The starting design is an 83-residue minibinder that lays two helices against its target, the zinc-binding loop region of a homing endonuclease domain-containing protein from Rhodobacterales.

Target: MPQLQFFDFRDNSQQLWDEILATQKDAAQSLAYKLVSEAVRDENGCLLTETTATRKVRFARLQFTAYRFIYCALTETAASSDQVIRHRCHNRRCVNPEHLTIGTKADNKHDDWEYWANGIDRAYLGTVAMHP

Starting design: GAAASYSDNTVADLMRTMRRFFRRQIERRLASGASSAAAIAAVSSGIRNFARYVGISFDDFMAYVLSDSEDGAEELLRRRRRQ

In silico complex, binder last:
Amino acid sequence: MPQLQFFDFRDNSQQLWDEILATQKDAAQSLAYKLVSEAVRDENGCLLTETTATRKVRFARLQFTAYRFIYCALTETAASSDQVIRHRCHNRRCVNPEHLTIGTKADNKHDDWEYWANGIDRAYLGTVAMHP
Amino acid sequence: GAAASYSDNTVADLMRTMRRFFRRQIERRLASGASSAAAIAAVSSGIRNFARYVGISFDDFMAYVLSDSEDGAEELLRRRRRQ
């Protein structure tokens, strides 16, 4: 059986989320709903927490950034340590799952360049922000 | 449900947010070649958990997600108060 172990290898972040999604999915998703419901919507449709910096959350004795936790729990994605959760709104306080996509560090850097050059991608946010 | 302590406006806004989220997940799966049945099945567990969280029926929230309008969140919330 060649290469089966090779296909099954996952890093620590993926293994952590595999366990969460297998045994605590409902609880993780309920916490995500709570975090989203407690945030306040701004004029761009961003959902902002009360903190001035990126919100942290504890789940199962582990700490996560809120937006990464929310994305992984709600999309049931076991993101690797090399994957980032991109803010399409370019606001790192935002926890609106509609503004989050998974990608690479290169994607995230490209997002920063696009924001610097062109501002917020109104076409993307217009499909979600105008109908909150 | 666990959301019972929030105002109806807060819960209705959450319902609209999650409707858009689930629809986008369905659309992404369709774009990747999934059938409609498979795309809907992929979000059914999340829809069931969310419906439980807000205290509305799974069938009602699923129909709301699949409908062509965000109108109706408040009506679903009124129905949950009729225990």
């Amino acid at each position: 059986m060649p290469q089966l172990q090779f296909f099954d290898f996952r890093d620590n972040s993926q293994q952590l989320w595999d366990e969460i999604l297998a045994t605590q999915k409902d609880a993780a998703q309920s916490l995500a709903y709570k975090l989203v419901s407690e945030a306040v919507r701004d004029e761009n449709g961003c959902l902002l927490t009360e903190t001035t910096a990126t919100r942290k959350v504890r789940f199962a004795r582990l700490q996560f950034t809120a937006y990464r936790f929310i994305y992984c729990a709600l999309t049931e994605t076991a993101a690797s340590s090399d994957q980032v959760i991109r803010h399409r709104c370019h606001n790192r306080r935002c926890v609106n799952p509609e503004h989050l996509t998974i990608g690479t560090k290169a994607d995230n850097k490209h997002d920063d360049w696009e924001y610097w050059a062109n501002g917020i991608d109104r076409a993307y946010l217009g499909t979600v922000a105008m109908h909150p | 449900g666990a959301a019972a302590s929030y105002s109806d406006n807060t819960v209705a806004d959450l319902m609209r947010t999650m409707r858009r989220f689930f629809r986008r997940q369905i659309e992404r799966r369709l774009a990747s070649g999934a059938s409609s049945a498979a795309a809907i099945a992929a979000v059914s567990s999340g829809i069931r958990n969310f419906a439980r969280y807000v205290g509305i029926s799974f069938d009602d929230f699923m129909a709301y997600v699949l409908s062509d309008s965000e109108d109706g969140a408040e009506e679903l919330l009124r129905r949950r108060r009729r225990q």

The binder's first helix runs across target V36, S37, R41, L74, P97 and E98, while its second meets target K25, D26, Q29, S30 and Y33. All structures and outcomes here are computed predictions, not measurements. Each variant makes swaps in the reference, the best binder so far, and is compared with it.

## Variant 1: L14 and T17

What happens with L14->G and T17->V together? The variant ranks far worse, with no reliable pose. In the reference, L14 rests on target V36 and S37, and T17 hydrogen-bonds to target R41. Glycine removes a hydrophobic side chain and valine removes a hydroxyl, so either could be responsible.

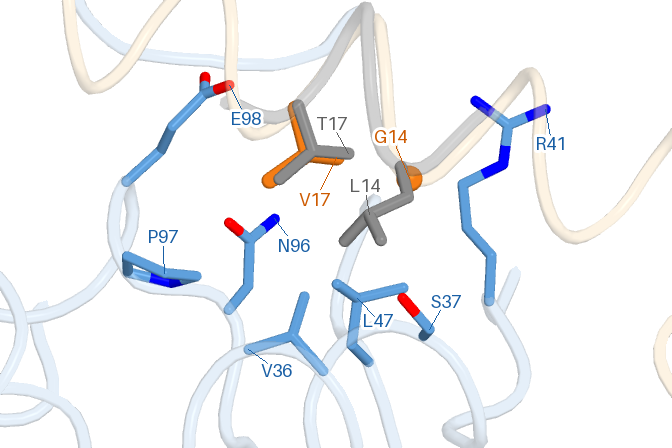
L14->G and T17->V near target V36, S37, R41 and P97, with old side chains gray, new ones orange and target residues blue. Dashes in these pictures mark polar contacts in a single prediction; a bond that most other predictions lack is treated as absent in the text.

## Variant 2: N49

How does N49->L fare in the second helix? Predicted affinity decreases sharply. Leucine gives up asparagine's hydrogen bonds to target Q29 and the D26 backbone, lying against those residues and Y33 instead. Binder Y53 also loses touch with target S30, so leucine may crowd this spot.

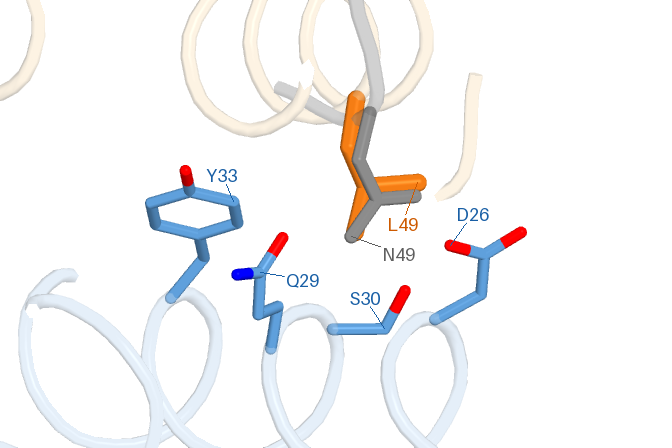
N49->L beside target D26, Q29, S30 and Y33.

## Variant 3: R20

What does R20->F do in the first helix? It is predicted to be harmless, though no gain. Arginine forms a salt bridge with target E98 but sits near the similarly charged target R41. Phenylalanine loses both attraction and repulsion and leans on target E98, V128 and H131, perhaps an even trade.

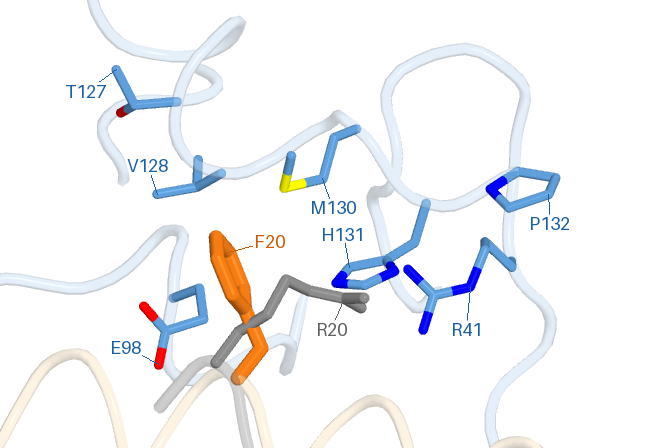
R20->F near target R41, E98, V128 and H131.

## Variant 4: T10

Does T10->S make a difference? The variant ranks about the same. Without threonine's methyl group, the position no longer holds steady contact with target S37, which suggests that contact contributes little.

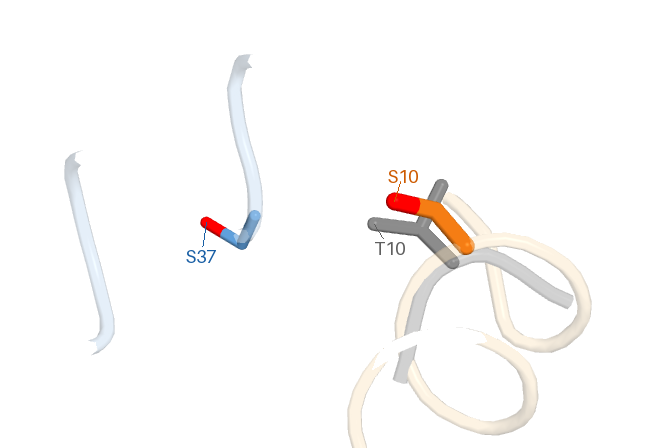
T10->S beside target S37.

## Variant 5: D13 and R20

What about D13->I with R20->S? This variant is predicted to bind more weakly. Isoleucine drops the salt bridge to target R41, and serine still touches target E98 but cannot pair with its charge. Losing both bridges may be the cost, though neither swap is tested alone.

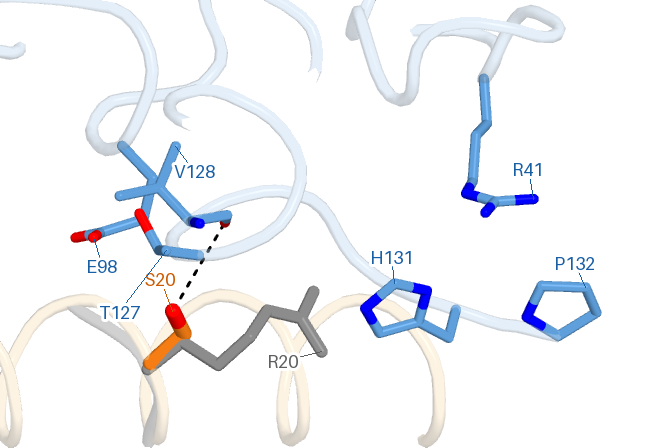
R20->S near target R41, E98 and V128.

## Variant 6: S45

How does S45->N affect the second helix? Predicted affinity decreases. Serine hydrogen-bonds to target K25, whereas asparagine only grazes K25 and E76. The longer amide probably cannot place its polar atoms where the short hydroxyl does.

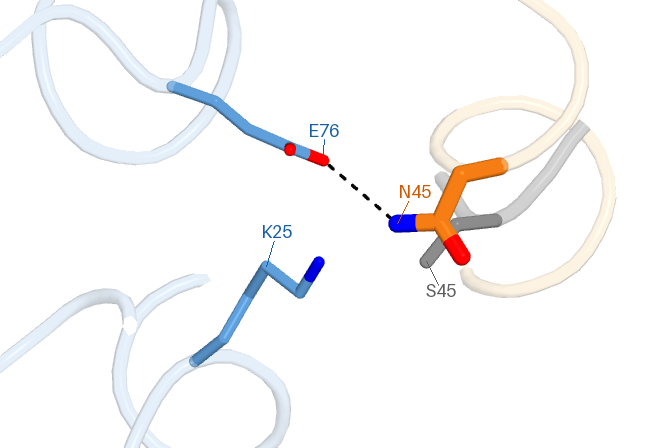
S45->N beside target K25 and E76.

## Variant 7: D13 and R24

What follows from D13->E with R24->K? Predicted affinity is essentially unchanged. Both charges are kept, but glutamate only skims target R41, and lysine trades arginine's hold on target Y124 and V128 for a faint touch on G126. A new backbone hydrogen bond from binder F50 to target Y33 may compensate.

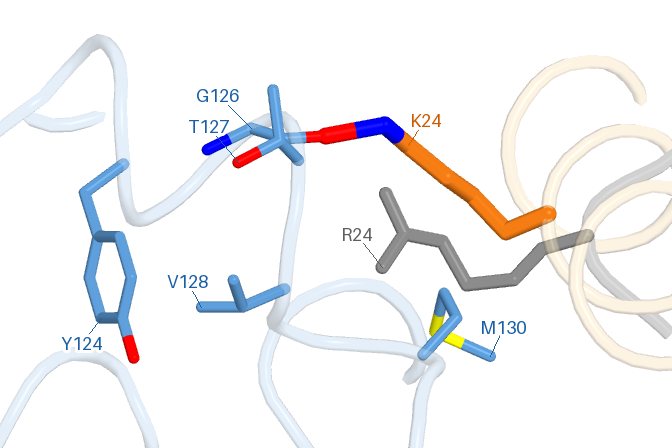
R24->K near target Y124, G126 and V128.

## Variant 8: R24

And R24->K by itself? It ranks level with the reference. Lysine leaves target Y124 and V128 and hydrogen-bonds to the backbone of target E98. A long, flexible donor apparently has a choice of partners here.

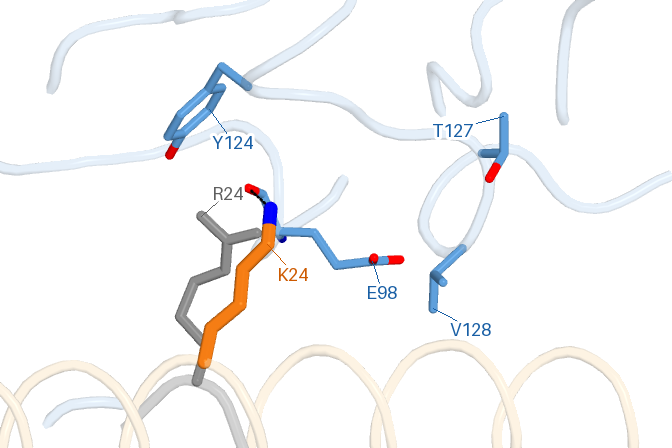
R24->K near target E98, Y124 and V128.

## Variant 9: N49

Where does N49->V land? Its predicted effect is neutral. Valine sits against target D26 and Q29 without asparagine's hydrogen bonds, so those seem dispensable. Unlike leucine, it stops short of target Y33, which points to size or shape as leucine's problem.

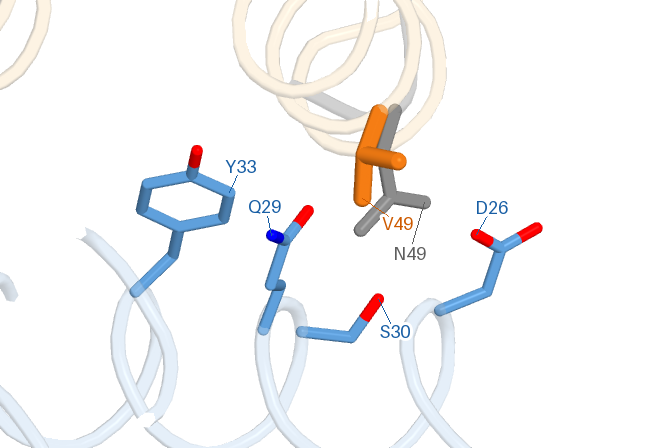
N49->V beside target D26, Q29, S30 and Y33.

## Variant 10: L14

What does L14->G do alone? It is predicted to be very harmful, again leaving no dependable pose. Glycine removes the packing on target V36 and S37 and may also loosen the helix. This swap suffices to account for variant 1, leaving the effect of T17->V unknown.

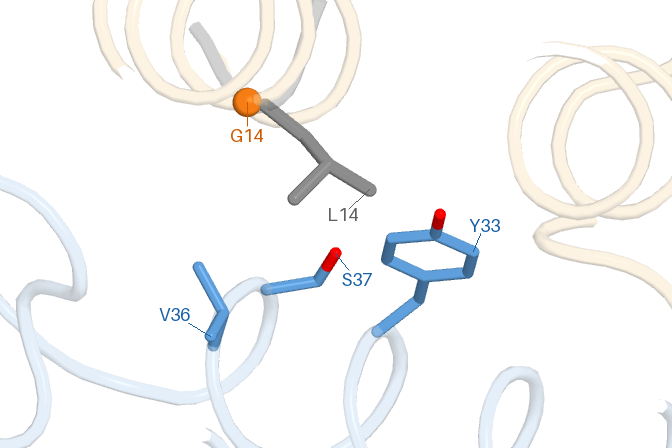
L14->G beside target Y33, V36 and S37.

## Variant 11: F21

How does F21->I play out in the first helix? The variant ranks better and becomes the reference. Phenylalanine covers target L74, T75 and P97, while the smaller isoleucine lies on P97 and E98. Binder T17 gains a hydrogen bond to target E98, and binder R24 gains one to the target's P97 backbone. The helix may settle better without the ring, even though D13 loses its salt bridge and Y6 its hydrogen bond to target E38.

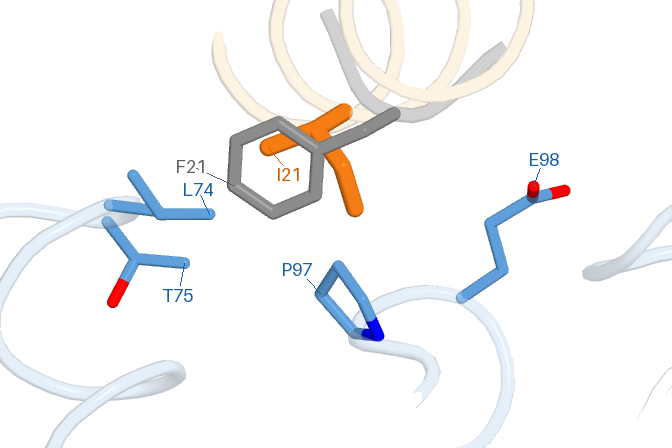
F21->I beside target L74, T75, P97 and E98.

## Variant 12: I21 and N49

What comes of I21->M with N49->S? Predicted affinity increases, and both swaps are carried into the new reference. Methionine reaches target L74, T75 and P97, plausibly fitting the patch more flexibly than phenylalanine. Serine keeps the hydrogen bond to target Q29 without pressing on D26. Binder Y6 and T17 also regain hydrogen bonds to target E38 and R41, respectively. Neither swap can be credited separately.

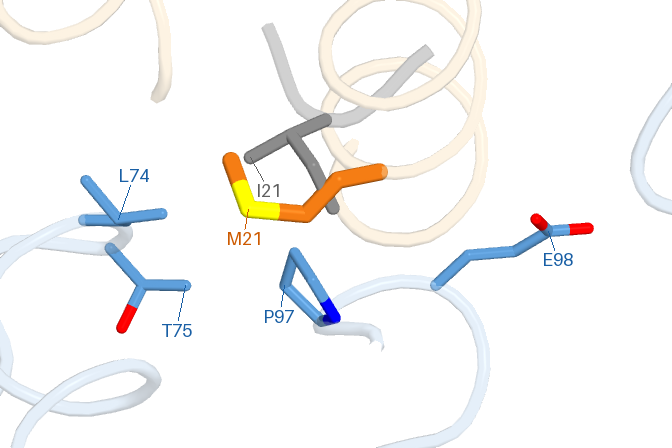
I21->M beside target L74, T75, P97 and E98.

## Variant 13: E70

Does E70->P, in a binder loop, change anything? The ranking hardly moves, and the reference stays. Neither residue makes lasting contact with the target, and the loop presumably accommodates proline's rigid backbone.

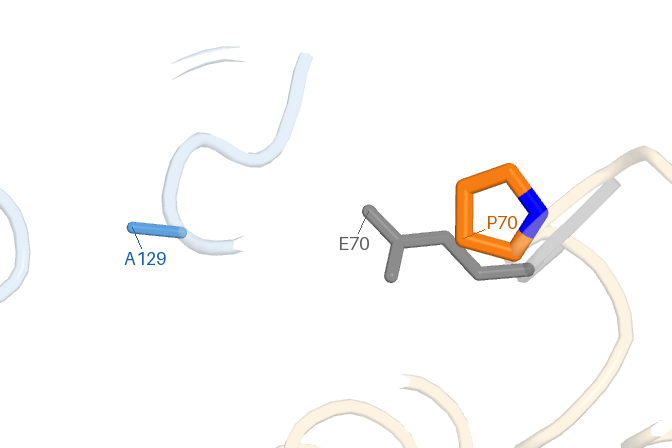
E70->P with target A129.

## Variant 14: R24 and S45

How do R24->A and S45->A fare together? The variant is predicted to bind more weakly. Alanine cannot supply R24's hydrogen bonds to target Y124 and E98, or S45's to target K25 and E76. Binder R20 also loses its salt bridge, and binder G46 its backbone bond to target E76. These polar losses probably matter, but each swap's share is unknown.

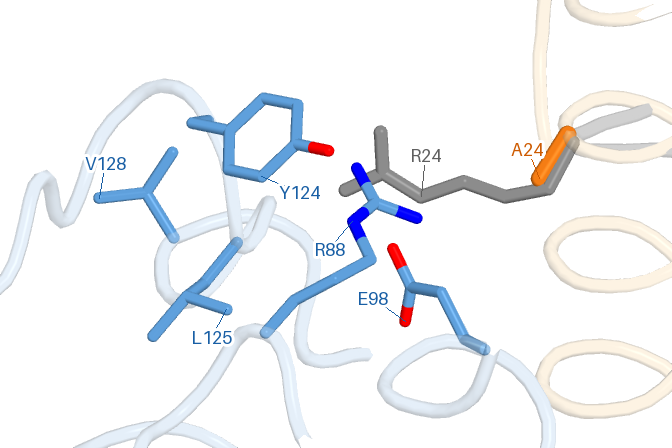
R24->A near target E98, Y124 and V128.

## Variant 15: R19 and F50

What is the effect of R19->I with F50->W? The variant ranks worse. Position 19 has no steady target contact either way, and tryptophan keeps phenylalanine's packing and backbone hydrogen bond to target Y33. Elsewhere, binder Y6 loses its bond to target E38 while binder Q25 gains one to target Y71. The contacts offer no clear explanation.

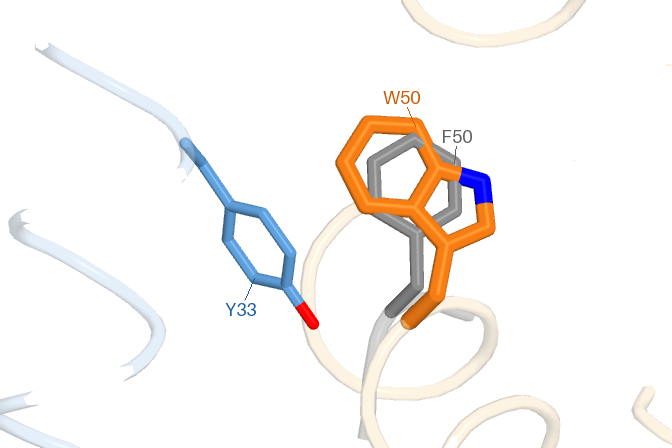
F50->W beside target Y33.

## Variant 16: Y6 and L14

What happens with Y6->P and L14->P? Predicted affinity decreases steeply, and no credible pose emerges. The reference uses Y6, in a loop, to hydrogen-bond to target E38, and L14 to cover target V36. Proline lacks tyrosine's hydroxyl and tends to break helices. Position 14 is a likely cause, given the glycine result, but the loss of Y6 may contribute.

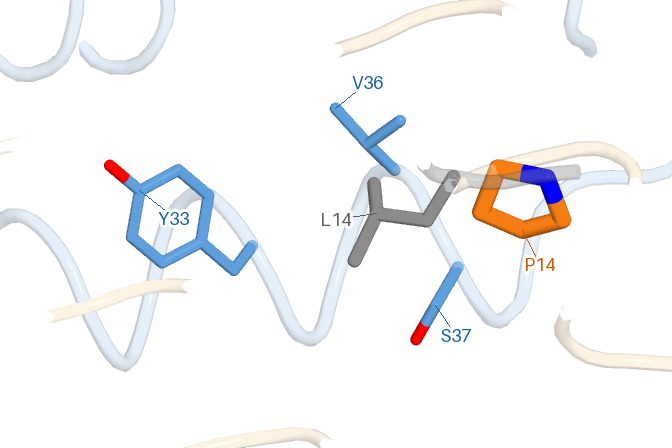
L14->P beside target Y33, V36 and S37.

## What this target wants

The best design is variant 12, which carries F21->M and N49->S and ranks far better than the start, with a confidently predicted interface.

Final design: GAAASYSDNTVADLMRTMRRMFRRQIERRLASGASSAAAIAAVSSGIRSFARYVGISFDDFMAYVLSDSEDGAEELLRRRRRQ

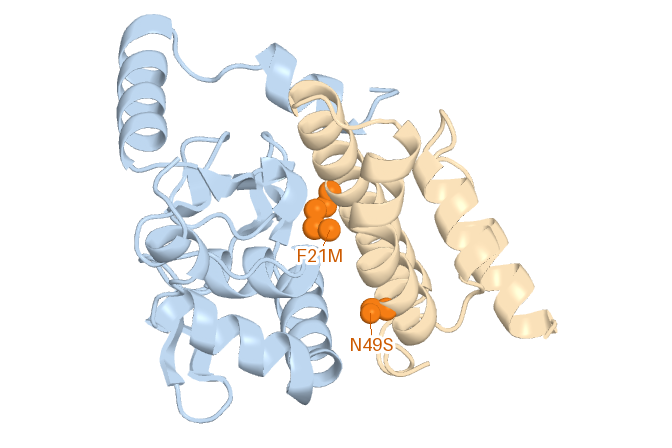
The final complex, with the target pale blue, the binder pale orange and side chains that differ from the start as orange spheres.

The predictions favor a hydrophobic core in which binder L14 covers target V36, M18 meets target Y33 and L74, and F50 and Y53 lie against target Y33. Of these, only L14 is tested alone, and it appears critical. At binder position 21, over target L74, T75 and P97, they favor a nonaromatic hydrophobic side chain such as methionine or isoleucine.

Around that core, they favor compact residues in the second helix: serine at 45 for target K25 and E76, and serine, asparagine or valine at 49 beside target Q29. A long basic side chain suits position 24, near target E98 and Y124. The best design also keeps polar links from binder Y6, T17, R20 and R52 to target E38, R41, E98 and D26, respectively, although position 20 tolerates phenylalanine. Positions 10 and 70 accept the swaps tried.

The predictions argue against glycine at 14, probably proline there too, leucine at 49 and asparagine at 45. They also disfavor removing the charges at 13 and 20 together, placing alanine at both 24 and 45, and pairing R19->I with F50->W.